The starting design is a 67-residue minibinder with three helices, set against indole-3-glycerol-phosphate synthase from Candidatus Roizmanbacteria.

Target sequence: MSILEEIIKNKQKELKPSKKRQFVKAITHPRTGDVGLIAEIKKKSPSVCDLAGDQDLVSKAIEYEEACADAISVVTDRKYFGGSLELFKDIRKVTSLPMLMKDFIIHPYQVMQAESAGADALLIIAALHKHFHPDLLSTLATSSLTPVIEVATFEELSLPFVQGAEIIGVNARNLNTFQIDIDRACSIIKKISKEKTVIAFSGVKSRRDIERFKAAGAKAVLVGELLMKEKDVASVIHSLKHEN

Starting binder: SKEELMEEFLEIMDEIKEEHGEEINDEAFELLFKDFKEEMEKAKDDPEVTEEDIEDIFKIFMAILSF

Here is the predicted structure of the unmutated complex.
């Protein structure tokens, strides 16, 4: 083996991303209870009034971590949701939990922004697939980020990048009717290969909803609205993560 | 037709606001709805835009609303 081959081999070892799996481990091996819980910070939403109000969102992230959330999701879209990369970075500074960046990701530059902001995972929405920059998915695949692929329909399960995904979020809101339909979401979850990690998005109002998602095959849930509206998040998170 | 499909989607957006009015953030929803109407108006005037493109526009705005 030449000296050059040794240098190349050693550089390849040095460049392997070691943090790429922290997000998956955190949500499949929860700190407490029997389900991974991703607690979401969302300042505004078109669909939900009075969401954050005047709350200090950095303090809210600390509350979520102290309440035994397993990961933090932060919505960074500015226009419709009032988020920002600055908010994401401020939260990154105060939590040791894995962080998911939620935004409308269509361009490789956004992958680079998420890495620079300290994200561990990045949301990719299958519904946007016709608008992806040609290099988006390849850029993401070579990044330090864990992709989380959101689907909302049976049809989206057939997309090649969804079939190849390791982590799939299933949105319980029907995008044609805007209705939360947990039964339909569970039917989608059941069609996903057991080898994949499934996260249930939307629709969690109580522990019973989580039990339905778990029975269908979900390992984790993402909860935003319920936690943003509650004053005692520790009690709510405990009740969601434990059998009655 | 394109026009019929556009009117159907605008009605669905109005129905969502009416049905979920207590939960809807009026300021953020109105911004999203205004942008949706503008995209539909551009699509109406563009002869290269198909019905599939109109469905895709609607799908995107519904994804934002569900986010």
């Amino acid at each position: 083996m030449s000296i050059l081959e040794e240098i190349i081999k050693n550089k390849q070892k040095e460049l392997k991303p070691s943090k790429k799996r922290q997000f998956v481990k955190a949500i499949t091996h929860p700190r407490t209870g029997d389900v991974g819980l991703i607690a979401e910070i969302k300042k505004k939403s078109p669909s939900v009034c009075d969401l954050a109000g005047d709350q200090d969102l950095v303090s809210k992230a600390i509350e979520y971590e102290e309440a035994c959330a397993d990961a933090i999701s932060v919505v960074t879209d500015r226009k419709y949701f009032g988020g920002s990369l600055e908010l994401f970075k401020d939260i990154r500074k105060v939590t040791s939990l894995p962080m998911l960046m939620k935004d409308f990701i269509i361009h490789p530059y956004q992958v680079m922004q998420a890495e620079s902001a300290g994200a561990d995972a990045l949301l990719i929405i299958a519904a946007l697939h016709k608008h992806f920059h040609p290099d988006l998915l390849s850029t993401l695949a070579t990044s330090s980020l864990t992709p989380v692929i959101e689907v909302a329909t049976f049809e989206e399960l057939s997309l090649p990048f969804v079939q190849g995904a390791e982590i799939i979020g299933v949105n319980a809101r029907n995008l044609n009717t805007f209705q939360i339909d947990i039964d339909r979401a569970c039917s989608i979850i059941k069609k996903i290969s057991k080898e994949k990690t499934v996260i249930a998005f939307s629709g969690v109002k109580s522990r019973r909803d989580i039990e339905r998602f778990k029975a269908a095959g979900a390992k984790a849930v993402l909860v935003g609205e319920l936690l943003m509206k509650e004053k005692d998040v520790a009690s709510v998170i405990h009740s969601l993560k434990h059998e009655n | 037709s394109k026009e019929e499909l556009m009117e159907e989607f605008l009605e669905i957006m109005d129905e969502i606001k009416e049905e979920h009015g207590e939960e809807i953030n009026d300021e953020a929803f109105e911004l999203l709805f205004k942008d949706f109407k503008e995209e539909m108006e551009k699509a109406k005037d563009d002869p290269e835009v198909t019905e599939e493109d109109i469905e895709d526009i609607f799908k995107i705005f519904m994804a934002i609303l569900s986010f």

The binder's first two helices and their connecting loop lie along the target's loops around Pro46, Tyr80 and Phe178. Its third helix runs past the target's Leu128 and His131 and ends in Phe67, which sits in a pocket formed partly by strands. All structures and binding outcomes here come from a prediction model, and none has been measured.

The first candidate carries Ala28Gln and Phe61Lys. Ala28, in the second helix, rests on the target's Pro46, while Phe61, in the third, only grazes Tyr80. Applied together, they yield a binder predicted to match the start, which remains the current lead. Gln28 spreads over the target's Lys44, Ser45 and Pro46 and hydrogen-bonds to the backbone of Lys79 and Tyr80, while Lys61 stays peripheral. Position 28 appears to have room for a larger side chain.

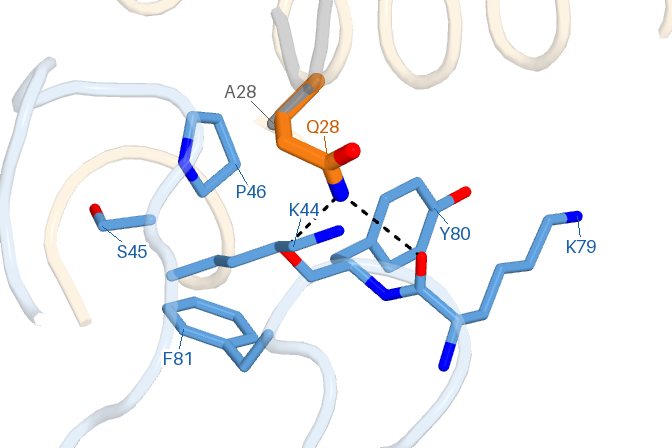
Ala28Gln beside the target's Lys44, Pro46 and Tyr80, with the old side chain gray, the new one orange and target residues blue. Dashes in these pictures mark polar contacts in a single prediction; the discussion ignores those that don't recur across predictions.

Next come Asn25Tyr and Leu65Ile. The loop residue Asn25 contacts the target's Pro46 and Cys49, with a backbone hydrogen bond to Pro46. Leu65, late in the third helix, lies against Pro46, Ser47 and Phe178. The predicted effect on affinity is strongly detrimental. Tyr25 merely brushes Cys49, and Ile65 keeps Ser47 and Phe178, so both positions let go of Pro46, a plausible cause.

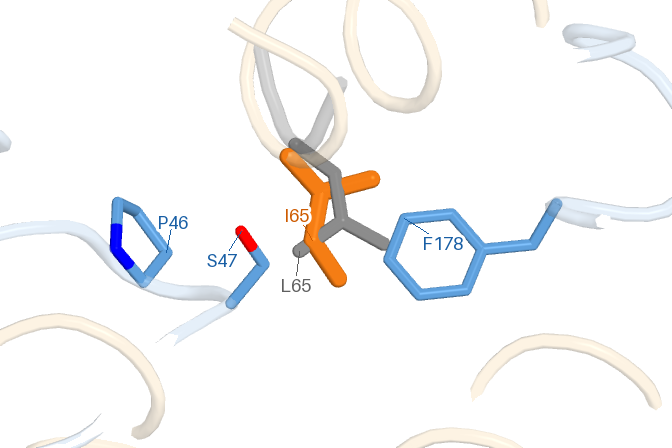
Leu65Ile with the target's Pro46, Ser47 and Phe178.

Asp35Glu is paired with Leu65Val. Asp35, in the second helix, forms a salt bridge with the target's Lys79 and a hydrogen bond with Tyr80, and Leu65 spans Pro46, Ser47 and Phe178. If the binder takes on both, its engagement is expected to be impaired. Glu35 preserves the polar links, but Val65 packs only against Phe178, and the binder's Asn25 loses its contacts. Like isoleucine, valine branches close to the backbone and may lack leucine's reach toward Pro46.

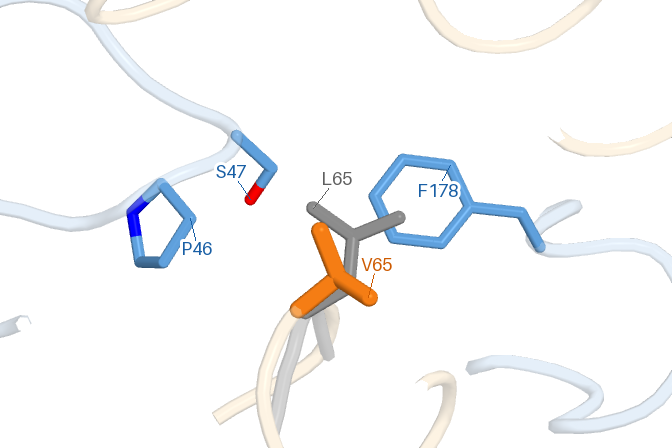
Leu65Val with the target's Pro46, Ser47 and Phe178.

Ile60Leu and Met62Leu both alter the third helix, where Ile60 meets the target's Leu128 and His131, and Met62 meets Leu175 and Phe178. The computed consequence is that binding worsens. Leu60 hardly reaches Leu128, and Leu62 keeps only Leu175. The binder's His20 also leaves Phe178, and Asp56 trades its bond to His131 for a salt bridge with Lys130. Side-chain shape seems to matter here, since both replacements are still hydrophobic.

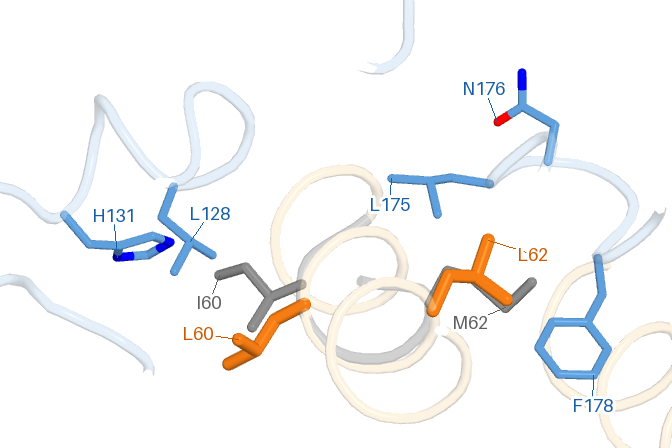
Ile60Leu and Met62Leu near the target's Leu128, His131, Leu175 and Phe178.

Another candidate combines Ile64Met and Phe67Trp. Ile64 sits against the target's Tyr80, Phe81 and Phe104, and Phe67 fills the pocket lined by Val75, Phe81, Lys102, Asp103, Phe104, Leu123 and Ile125. The prediction for this pair is a probable impairment. Met64 loses Phe81, while Trp67 keeps the pocket contacts and adds a hydrogen bond to Glu150. The larger ring may crowd the site, though the contacts do not establish this.

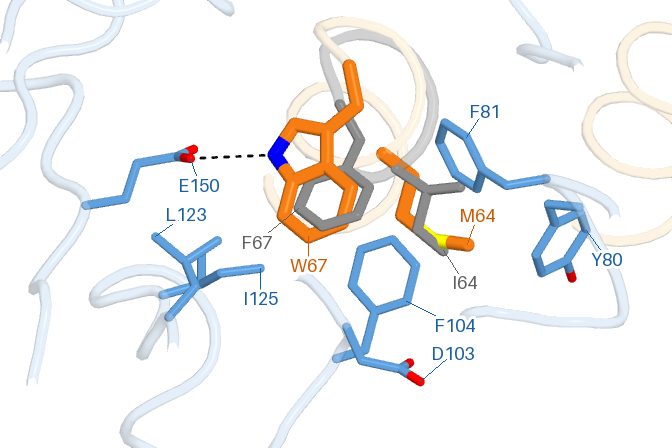
Ile64Met and Phe67Trp among the target's Tyr80, Phe81, Phe104 and Glu150.

Asp56Val and Phe67Tyr change a third-helix hydrogen bond to the target's His131 and the pocket residue. Together they yield a much looser binder in the model. Val56 touches His131 but cannot hydrogen-bond through its side chain. Tyr67 bonds to Glu150 and gives up Val75, Lys102 and Asp103. Either the missing polar link or the shifted ring could be responsible.

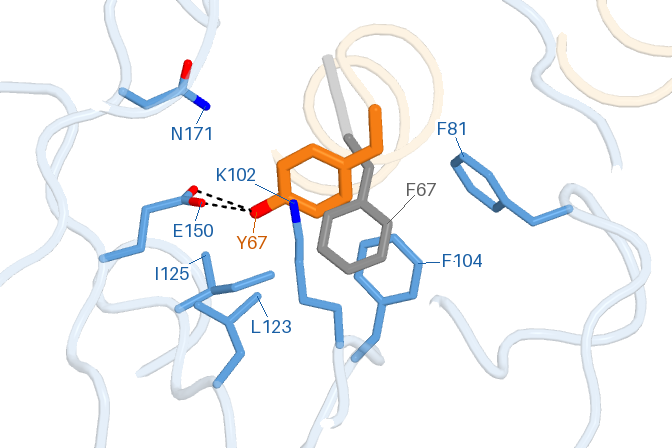
Phe67Tyr with the target's Phe81, Lys102, Phe104 and Glu150.

Asp35Ser and Asp56Asn neutralize the aspartates that engage the target's Lys79 and Tyr80, and its His131, respectively. The expected effect on affinity is severely detrimental. Ser35 makes no lasting contact, Asn56 only skims Ala127 and Lys130, and the binder's His20 and Asn25 slip from Phe178 and Pro46. The acids probably help position their helices against these lysine-bearing patches.

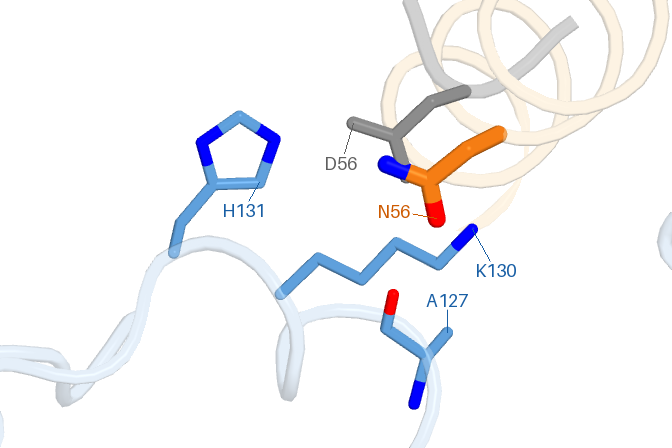
Asp56Asn near the target's Ala127, Lys130 and His131.

Asp35Tyr comes with Ala63Gln. Asp35 holds the target's Lys79 and Tyr80, whereas Ala63, in the third helix, scarcely touches Leu175. With both mutations, modelled engagement is greatly impaired. Tyr35 makes only glancing contact, the binder's Leu31 loses Lys79 and Tyr80, and Ile64 loses Tyr80. Gln63 reaches Ile125 and Leu175 and bonds to Glu150, but this apparently cannot offset the loosened hold around Tyr80, and its bulk may contribute.

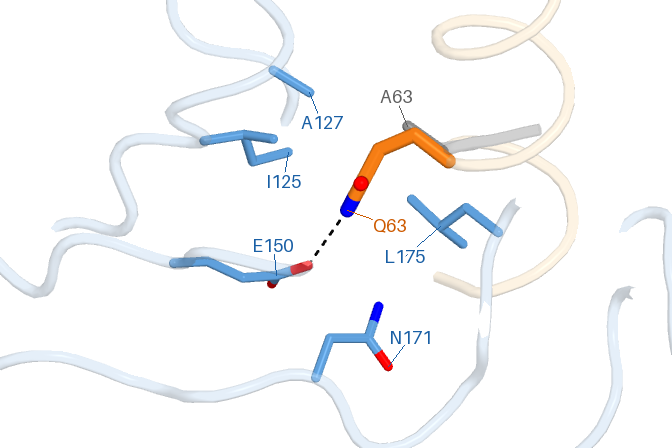
Ala63Gln with the target's Ile125, Glu150 and Leu175.

In the next pair, Ile16Met and Lys59Tyr, the first-helix Ile16 lies on the target's Phe178, and the third-helix Lys59 touches Ala127 and forms a salt bridge with Glu156. Predicted binding holds, and the current lead stands. Met16 keeps Phe178, while Tyr59 hydrogen-bonds to Glu156 and adds Thr153 and Leu175. A few contacts fade elsewhere, perhaps cancelling any gain, but a charge at 59 looks optional.

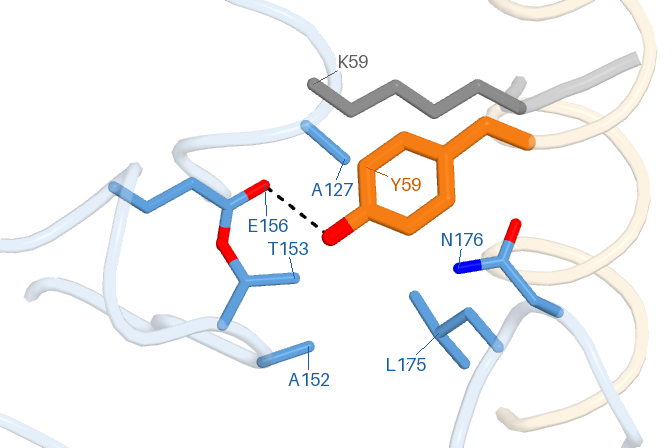
Lys59Tyr with the target's Ala127, Thr153, Glu156 and Leu175.

Glu22Gly and Ile24Val lie where the first helix turns into the loop. Glu22 grazes the target's Cys49, and Ile24 rests on Ser47. On the target, the pair is a probable wash by prediction. Gly22 has no stable contact, Val24 just brushes Cys49, and the binder's Asn25 releases Pro46 and Cys49. This stretch seems to contribute little, so Asn25's detachment alone is unlikely to explain earlier losses.

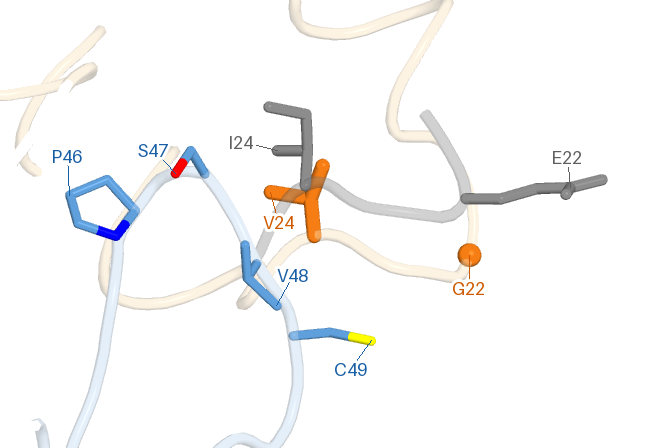
Glu22Gly and Ile24Val beside the target's Pro46, Ser47 and Cys49.

Ile60Val and Phe67Met revisit the residue against the target's Leu128 and His131 and the one in the pocket. Applied to this binder, they yield tighter predicted binding, and the candidate becomes the current lead. Val60 keeps Leu128. Met67 retains the backbone bond to Lys42 and most of the pocket, dropping Leu123 and Ile125. Smaller side chains, including a flexible methionine, may let the helix seat more comfortably, but fewer contacts do not explain a gain, and neither mutation is tested alone.

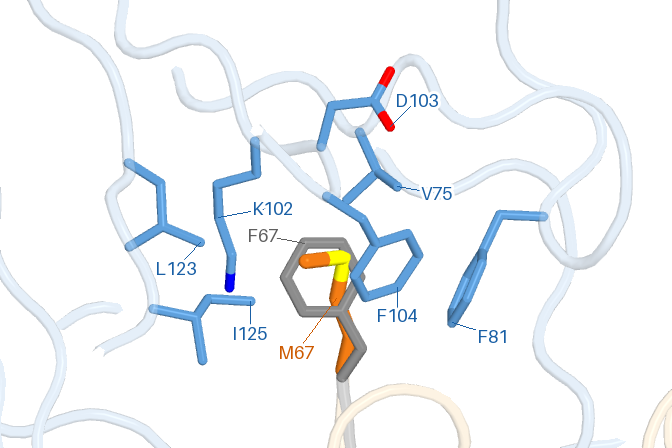
Phe67Met among the target's Val75, Phe81, Lys102, Asp103 and Phe104.

On this new background come Asp56Ser and Ala63Met. Asp56 bonds to the target's His131, and Ala63 lightly touches Phe104, Ala127 and Leu175. The computed effect on affinity is highly detrimental. Ser56 still bonds to His131, and Met63 presses against Phe104, Ile125 and Leu128, so the contacts show no obvious defect. Lost charge at 56 or excess bulk at 63 would each fit the other substitutions at those positions.

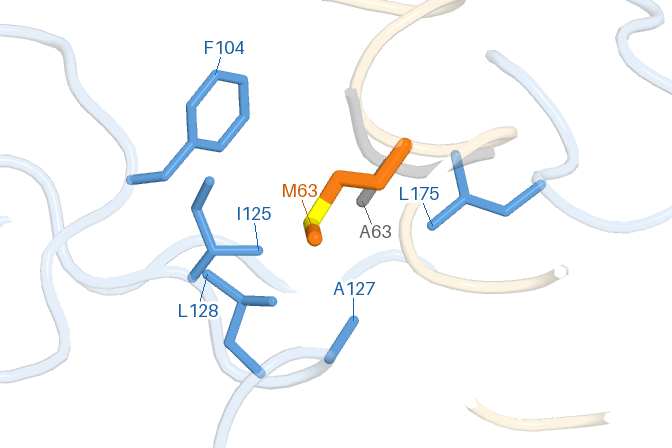
Ala63Met with the target's Phe104, Ile125 and Leu128.

Glu23Leu and Lys59Arg follow. In the current lead, Glu23 ends the first helix with a backbone hydrogen bond to the target's Cys49, and Lys59 touches Ala127. If the binder takes these on, its predicted engagement is preserved, and neither is kept. Leu23 lies on Ser47 and Val48, and Arg59 stays on Ala127. The binder's Phe29 picks up Pro46 as Asn25 leaves it, suggesting that this region can trade contacts at little cost.

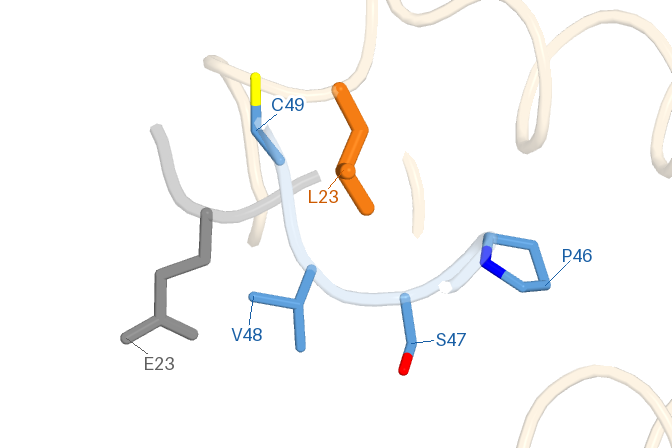
Glu23Leu near the target's Ser47, Val48 and Cys49, with the old binder laid onto the new pose.

Ala28Leu is combined with Glu55Arg. Ala28 touches the target's Pro46, while Glu55, in the third helix, has no persistent target contact. Modelled binding improves, making this the current lead. Leu28 covers the target's Lys44, Ser45, Pro46 and Tyr80, and Arg55 remains free. Hydrophobic packing across both loops is an attractive explanation, as polar glutamine brought no gain in its pairing, but an indirect effect of the charge reversal cannot be excluded.

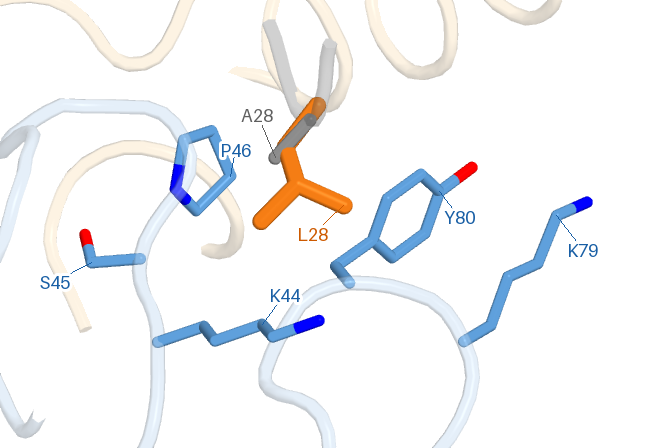
Ala28Leu with the target's Lys44, Ser45, Pro46 and Tyr80.

Glu22Asn and Asn25Tyr alter the residue that skims the target's Cys49 and the one that packs and backbone-bonds with Pro46. The model indicates a probable impairment, so both are dropped. Asn22 and Tyr25 keep those same contacts, leaving the result unexplained. Tyrosine may suit the binder's loop poorly, since both candidates containing it decline.

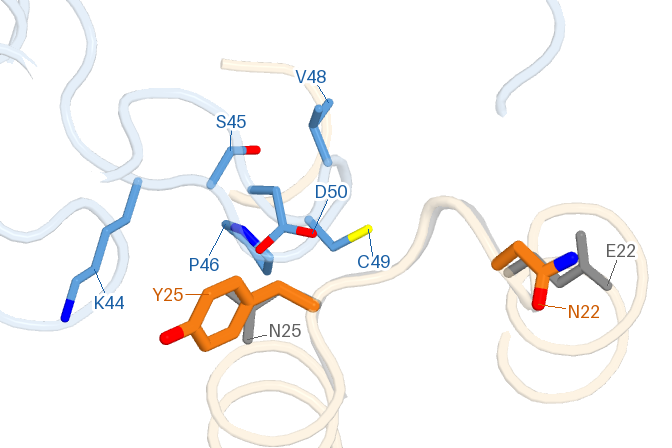
Glu22Asn and Asn25Tyr beside the target's Pro46, Val48 and Cys49.

The best design overall carries Ala28Leu, Glu55Arg, Ile60Val and Phe67Met. It is predicted to bind far better than the start, with a confidently modelled interface.

Final binder: SKEELMEEFLEIMDEIKEEHGEEINDELFELLFKDFKEEMEKAKDDPEVTEEDIRDIFKVFMAILSM

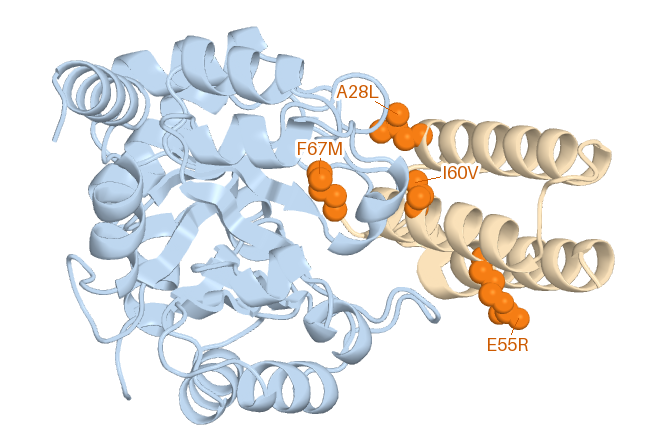
The whole final complex, with the target pale blue, the binder pale orange and side chains that differ from the start as orange spheres.

For this target, the predictions favor hydrophobic cover over its Pro46 and Tyr80, supplied by the binder's Leu28, Leu31, Leu32, Ile64 and Leu65. They favor methionine at binder position 62 against Leu175 and Phe178, and valine at 60 together with methionine in the pocket at 67. An acid at 35 suits the target's Lys79 and Tyr80, and aspartate at 56 suits Lys130 and His131. Binder positions 16, 23, 24, 59 and 61 appear more tolerant.

Because the mutations all come in pairs, the cautions are provisional. The predictions argue against removing either acid, enlarging Ala63, or placing isoleucine or valine at 65, tyrosine at 25, or tyrosine or tryptophan at 67. Every candidate that gains a hydrogen bond to the target's Glu150 is predicted to bind less well, so a compact, nonpolar fit looks preferable near the pocket.